The target is bacteriohemerythrin from Desulfovibrionaceae, a member of a family of helical, iron-containing proteins. The site lies mostly on helices and mixes nonpolar patches with charged and polar side chains.

Target sequence: MPILAWSKELSVGFEAIDDDHRKLIALFNDAHEAAKATAPREFVEKLLTELIEYTGWHFDHEEGLMEQHGYDMIESHKLEHRELADNANMLYVQYLGGDDTVPGVLLPFLRNWLTAHIMGSDRRLGDFLNGYRRREL

The binder is a nanobody of 118 residues, and numbering runs sequentially along each chain.

Starting nanobody: QVQLQESGGGLVQAGGSLRLSCAASAASFSRLYMGWYRQAPGKERAAAAAAADDDNTYAADSVKGRFTISRDNAKNTVYLQMNSLKPEDTAVYYCAALERNRLGWIYWGQGTQVTVSS

Co-folded model of the target and the binder:
Amino acid sequence: MPILAWSKELSVGFEAIDDDHRKLIALFNDAHEAAKATAPREFVEKLLTELIEYTGWHFDHEEGLMEQHGYDMIESHKLEHRELADNANMLYVQYLGGDDTVPGVLLPFLRNWLTAHIMGSDRRLGDFLNGYRRREL
Amino acid sequence: QVQLQESGGGLVQAGGSLRLSCAASAASFSRLYMGWYRQAPGKERAAAAAAADDDNTYAADSVKGRFTISRDNAKNTVYLQMNSLKPEDTAVYYCAALERNRLGWIYWGQGTQVTVSS
Repeated sequence: MPILAWSKELSVGFEAIDDDHRKLIALFNDAHEAAKATAPREFVEKLLTELIEYTGWHFDHEEGLMEQHGYDMIESHKLEHRELADNANMLYVQYLGGDDTVPGVLLPFLRNWLTAHIMGSDRRLGDFLNGYRRREL
Repeated sequence: QVQLQESGGGLVQAGGSLRLSCAASAASFSRLYMGWYRQAPGKERAAAAAAADDDNTYAADSVKGRFTISRDNAKNTVYLQMNSLKPEDTAVYYCAALERNRLGWIYWGQGTQVTVSS
């Protein structure tokens, strides 16, 4: 059972962001499956690193779209990204230093955070971007 | 902006010691997580040691007890003391820094070669 599955309910109505989210979900599920299967530590570490780096890239991509289009809630949206990073980086550094219990804490934390963020702040951004596009005539 | 420069690599005999240094150019060095990674021939880059702060350091199982990471915040420098070196420790060693409040913001040095001969 994948811990996080893509569905229309996760769509924010903006294809560039939905594409990012589908890749994020795939990377998340890969890391979850490897950790659950007790894969070699180097493999789990590789997948977690890829997930962390892609999530950071995705946040920068969203922030770029927000800046490009003058999104009025940009500061609160960026704050959510910074708060996730602070919490996740603490756990990620512990894992890099050898704490093998981290995937069992970090992955559920990321799943819950991502789901809430996508359905809340990212959906508001998607709605904004779609309204902006209709006004560009 | 963080810039990292490694030094101290080279050729060393098995059982020997080597100390790597990494000088960082950063506005708030003390707020960075610092680490050392290595990439052996034909393998992927992997973490060797990390420091959350002066007193909280971690080392990978393969080097635990032999490698020690430390940092000097006054000099914006992180060190890797490598003892009891083995041929398997031969790799390019990279200094890395991670900003606490930016996910995936990892800064890398250019790397320094360590070669352990038997």

All structures and binding effects described here are computational predictions, with no laboratory measurement behind them. Each mutant is compared with the baseline, the best design up to that point.

## Glutamate at 104

With glutamate in place of the binder's Gly104, in CDR3, the mutant ranks far worse. The glycine only grazes the target's Ile52 and Glu53, and with glutamate the model finds no reliable binding arrangement. A larger, acidic residue may be both crowded here and repelled by Glu53.

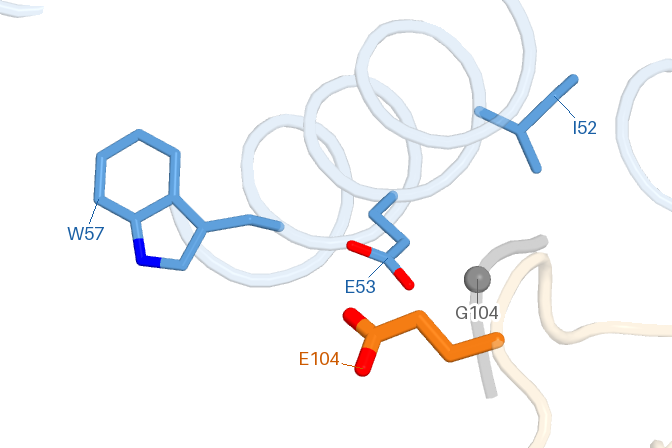
Glutamate in place of Gly104 near target Ile52, Glu53 and Trp57, with the old residue gray, the new one orange and the target's residues blue. These views use one predicted model apiece and draw its polar contacts as dashes; the text goes by what most predictions agree on, which may be fewer bonds.

## Aspartate at 104

Aspartate in place of the binder's Gly104 also ranks far worse, again without a dependable pose. Shortening the acid by one carbon does not help, which suggests that the charge, or the loss of glycine's compactness and flexibility, is the obstacle.

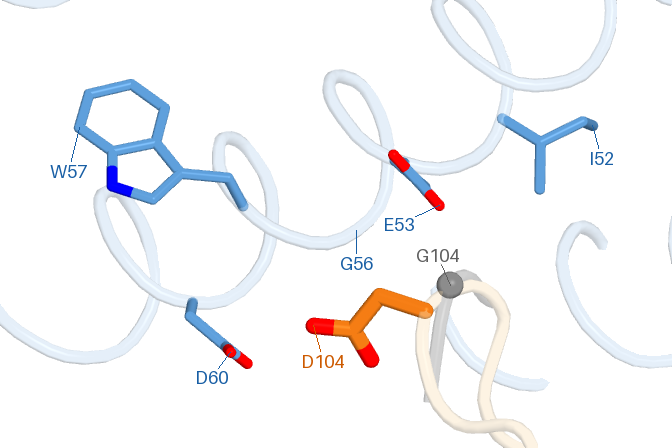
Aspartate in place of Gly104, with target Ile52, Glu53, Gly56, Trp57 and Asp60.

## Valine at 98

Valine in place of Leu98, in the binder's CDR3, makes binding less likely, by the model. Leucine rests against the target's Asn89, whereas the mutant cannot be placed with confidence. Valine branches next to the backbone and may suit the loop's shape less well.

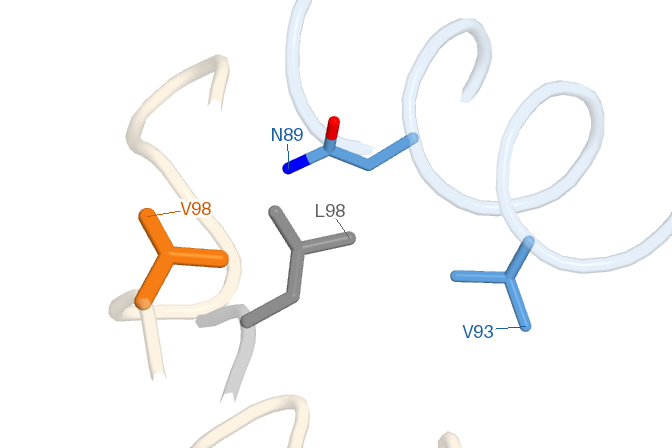
Valine in place of Leu98, with target Asn89 and Val93.

## Changes at 98 through 101

This mutant has glutamate in place of the binder's Leu98, asparagine in place of Glu99, lysine in place of Arg100 and threonine in place of Asn101. It ranks far worse. In the baseline this CDR3 stretch meets the target's Asn89, with Leu98 packing against it and residues 99 and 100 making backbone hydrogen bonds. No credible pose remains, and the fault cannot be assigned to one change.

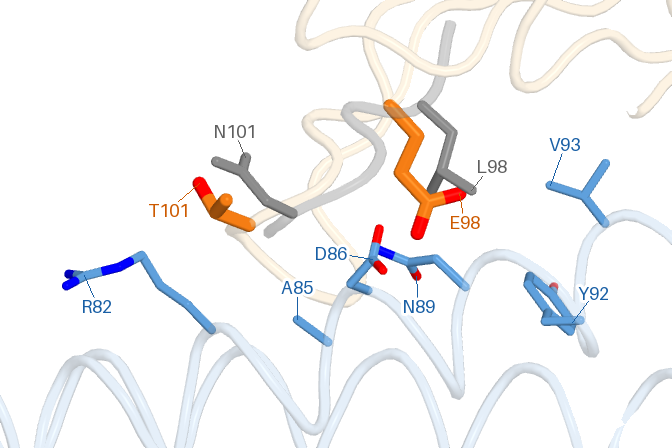
Glutamate in place of Leu98 and threonine in place of Asn101, with target Arg82, Ala85, Asp86, Asn89, Tyr92 and Val93.

## Histidine at 99

Histidine in place of the binder's Glu99 leaves the ranking about level. Both residues make a backbone hydrogen bond to the target's Asn89, so the side chain probably matters little. The baseline keeps glutamate.

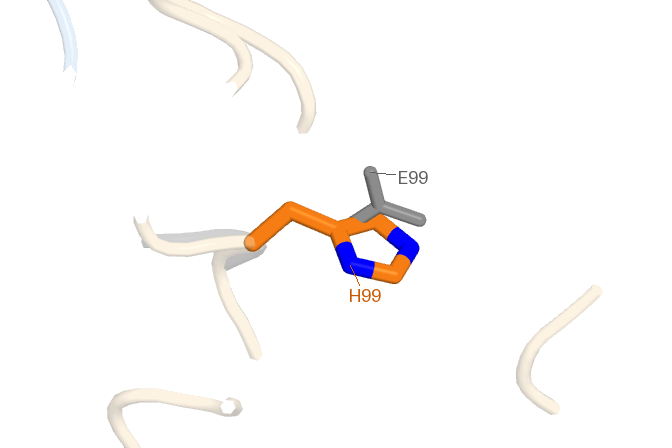
Histidine in place of Glu99, with no target residue close enough to draw.

## Aspartate at 28

Aspartate in place of Ser28, in the binder's CDR1, ranks about the same. Neither residue has a lasting contact with the target. A salt bridge appears elsewhere, between binder Arg100 and target Asp86, but brings no evident advantage, and the change is not kept.

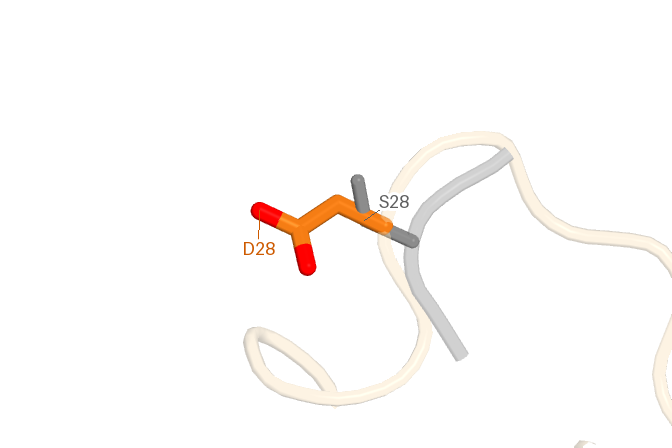
Aspartate in place of Ser28, with no target residue near enough to show.

## Glycine at 106

Glycine in place of Ile106, in the binder's CDR3, ranks far better and becomes the baseline. Neither residue touches the target consistently, so contacts do not explain the gain. Removing a bulky, branched side chain may let the loop settle more easily near the target's Glu53.

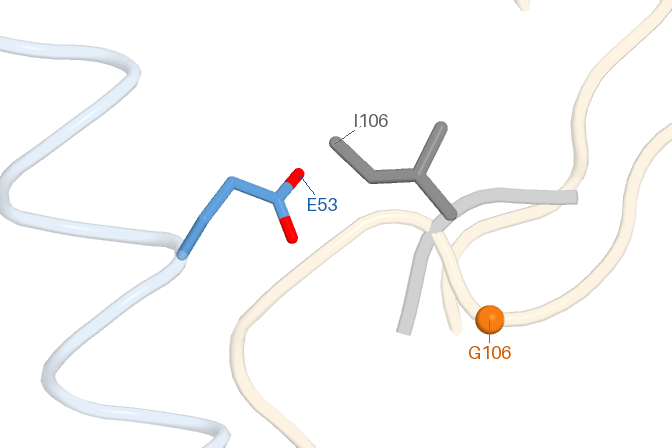
Glycine in place of Ile106, with target Glu53.

## Arginine at 33

With arginine in place of Tyr33, in the binder's CDR1, binding is far less likely, by the model. The tyrosine lies against the target's Asn89 and Val93, while arginine only brushes Val93. Binder Trp105 also loses its backbone hydrogen bond to target Glu53. With this version of CDR3, a flexible, charged chain seems a poor substitute for the flat ring.

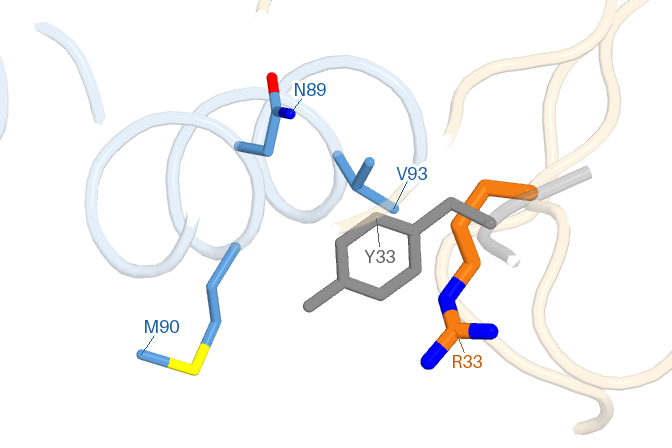
Arginine in place of Tyr33, with target Asn89, Met90 and Val93.

## Changes at 33, 98, 99 and 103

Here the binder has arginine in place of Tyr33, glycine in place of Leu98, proline in place of Glu99 and methionine in place of Leu103. The mutant ranks better, and all four changes enter the baseline.

Arg33 now packs against the target's Asn89, which binder residues 98 and 99 release and to which Arg100 loses its backbone bond. Met103 keeps leucine's contacts with target Ile52, Thr55, Gly56, Phe59 and Ala85, and its longer, flexible chain also reaches Leu84 and Ala88. In the framework, binder Tyr37 gains a hydrogen bond to target Tyr92, and Ala47 a backbone bond to Glu45. Binder Arg102 gains contact with target Gly56 and no longer sits close to the like-charged Arg82.

No single change can take the credit. Since Arg33 alone does badly, its effect evidently depends on the accompanying changes.

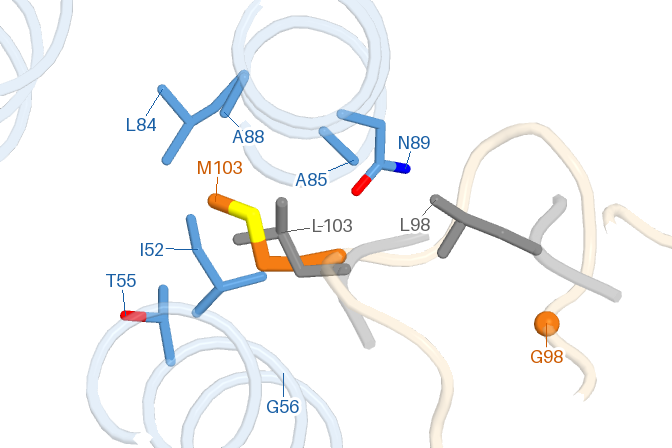
Methionine in place of Leu103 and glycine in place of Leu98, with target Ile52, Thr55, Gly56, Leu84, Ala85, Ala88 and Asn89.

## Serine at 103

Serine in place of the binder's Met103 makes little difference to the ranking. It gives up much of methionine's packing but still touches target Thr55 and Ala85, and it hydrogen bonds to the backbone of Ile52. Binder Trp108 loses its hydrogen bond to target Glu53. Serine's new polar contact may offset these losses, and the baseline retains methionine.

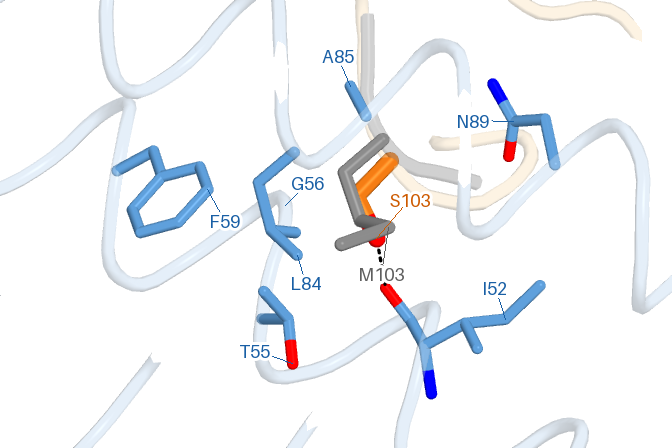
Serine in place of Met103, with target Ile52, Thr55, Gly56, Phe59, Leu84, Ala85 and Asn89.

## Changes at 58, 100, 102 and 104

Histidine in place of the binder's Tyr58, valine in place of Arg100, glycine in place of Arg102 and threonine in place of Gly104 together rank far worse. The pose becomes uncertain. In the baseline, Tyr58 of CDR2 covers target Val93 and Gly97, Arg102 forms a salt bridge with Asp60, and both Arg102 and Gly104 make backbone bonds to Asn89. Arg100 has only a glancing contact. Removing the salt bridge or crowding position 104 could be responsible, but neither is isolated here.

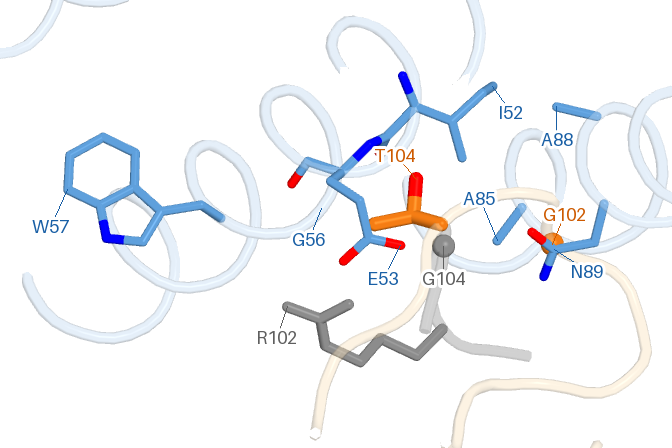
Glycine in place of Arg102 and threonine in place of Gly104, laid onto the earlier design's pose, with target Ile52, Glu53, Gly56, Trp57, Ala85, Ala88 and Asn89.

## Changes at 33, 100, 103 and 106

The binder receives tyrosine in place of Arg33, lysine in place of Arg100, leucine in place of Met103 and isoleucine in place of Gly106. By the model, it is far less likely to bind. No reliable pose emerges, although three changes merely restore starting residues. In this baseline Gly106 makes a backbone hydrogen bond to target Glu53, and its earlier benefit makes the returning isoleucine a plausible, unproven cause.

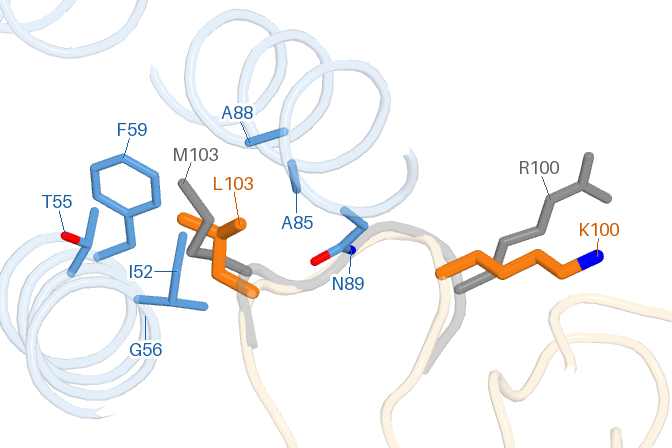
Leucine in place of Met103 and lysine in place of Arg100, with target Ile52, Thr55, Gly56, Phe59, Ala85, Ala88 and Asn89.

## Changes at 33, 101, 103 and 105

Phenylalanine in place of the binder's Arg33, aspartate in place of Asn101, leucine in place of Met103 and glutamate in place of Trp105 give a mutant that ranks far worse. The model cannot place it securely. In the baseline, Asn101 rests on target Arg82, and Trp105 both packs against Glu53 and bonds to it through the backbone. Exchanging that ring for an acid may cause repulsion, though the other changes could contribute.

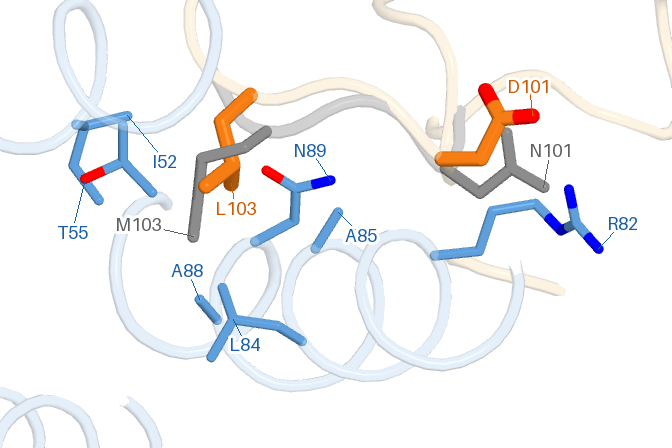
Leucine in place of Met103 and aspartate in place of Asn101, with target Ile52, Thr55, Arg82, Leu84, Ala85, Ala88 and Asn89.

## Aspartate at 106

Aspartate in place of the binder's Gly106 ranks far worse. Glycine's backbone bond to target Glu53 gives way to an unresolved pose. Repulsion between the acids is plausible, but uncharged isoleucine also trails glycine here, so the position may simply need room or flexibility.

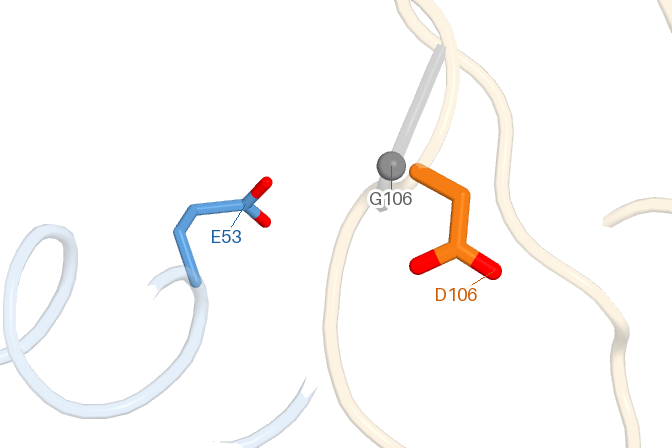
Aspartate in place of Gly106, laid onto the earlier design's pose, with target Glu53.

## Glycine at 55

Glycine in place of Asp55, in the binder's CDR2, makes binding more likely, by the model, and is kept. Neither residue has a persistent target contact. Elsewhere, binder Tyr58 gains packing against target Gln94 and Trp105 against Tyr92, while Trp108 stops packing against Glu53. The effect appears indirect, perhaps through a freer loop or less negative charge.

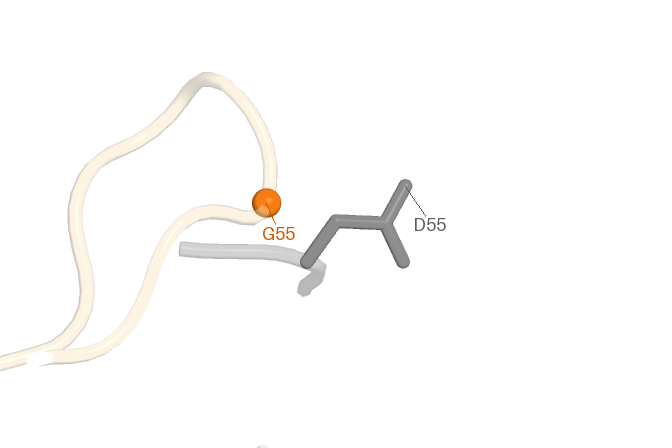
Glycine in place of Asp55, with no target residue within drawing range.

## What the target asks of a binder

The Gly55 mutant is the best design overall and ranks far better than the start. It carries Arg33, Gly55, Gly98, Pro99, Met103 and Gly106, and its interface is predicted with confidence.

Final nanobody: QVQLQESGGGLVQAGGSLRLSCAASAASFSRLRMGWYRQAPGKERAAAAAAADDGNTYAADSVKGRFTISRDNAKNTVYLQMNSLKPEDTAVYYCAAGPRNRMGWGYWGQGTQVTVSS

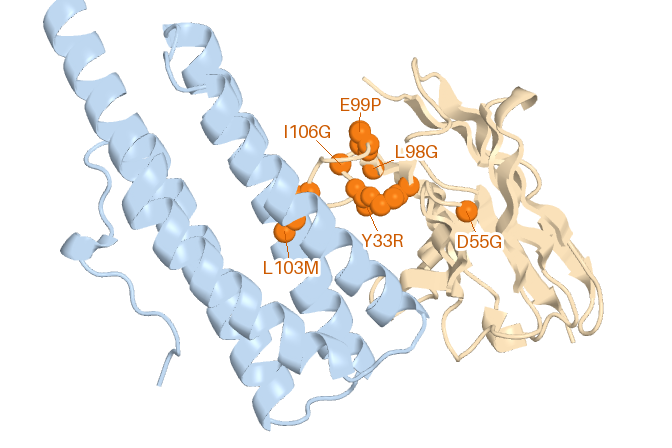
The whole final complex, with the target pale blue, the binder pale orange and the side chains that differ from the start as orange spheres.

The predictions favor an interface centered on CDR3. Binder Arg102 supplies a positive charge for target Asp60, and Asn101 a polar group for Asp86. Met103 fills the patch between target Ile52 and Ala88, although serine does about as well. The backbones of binder residues 102 and 104 bond to target Asn89, and those of 105 and 106 to Glu53.

Around this core, binder Trp105 and Tyr37 meet target Tyr92, Trp108 hydrogen bonds to Glu53, and Tyr58 covers Val93, Gln94 and Gly97. These aromatic residues are not tested singly, so their case rests mainly on modelled contacts.

The clearest predicted preference is for glycine at binder positions 104 and 106, with a smaller gain from glycine at 55. The predictions argue against acids at 104 and 106, near the target's Glu53, against a bulky residue at 106, and against introducing Arg33 without its accompanying CDR3 changes.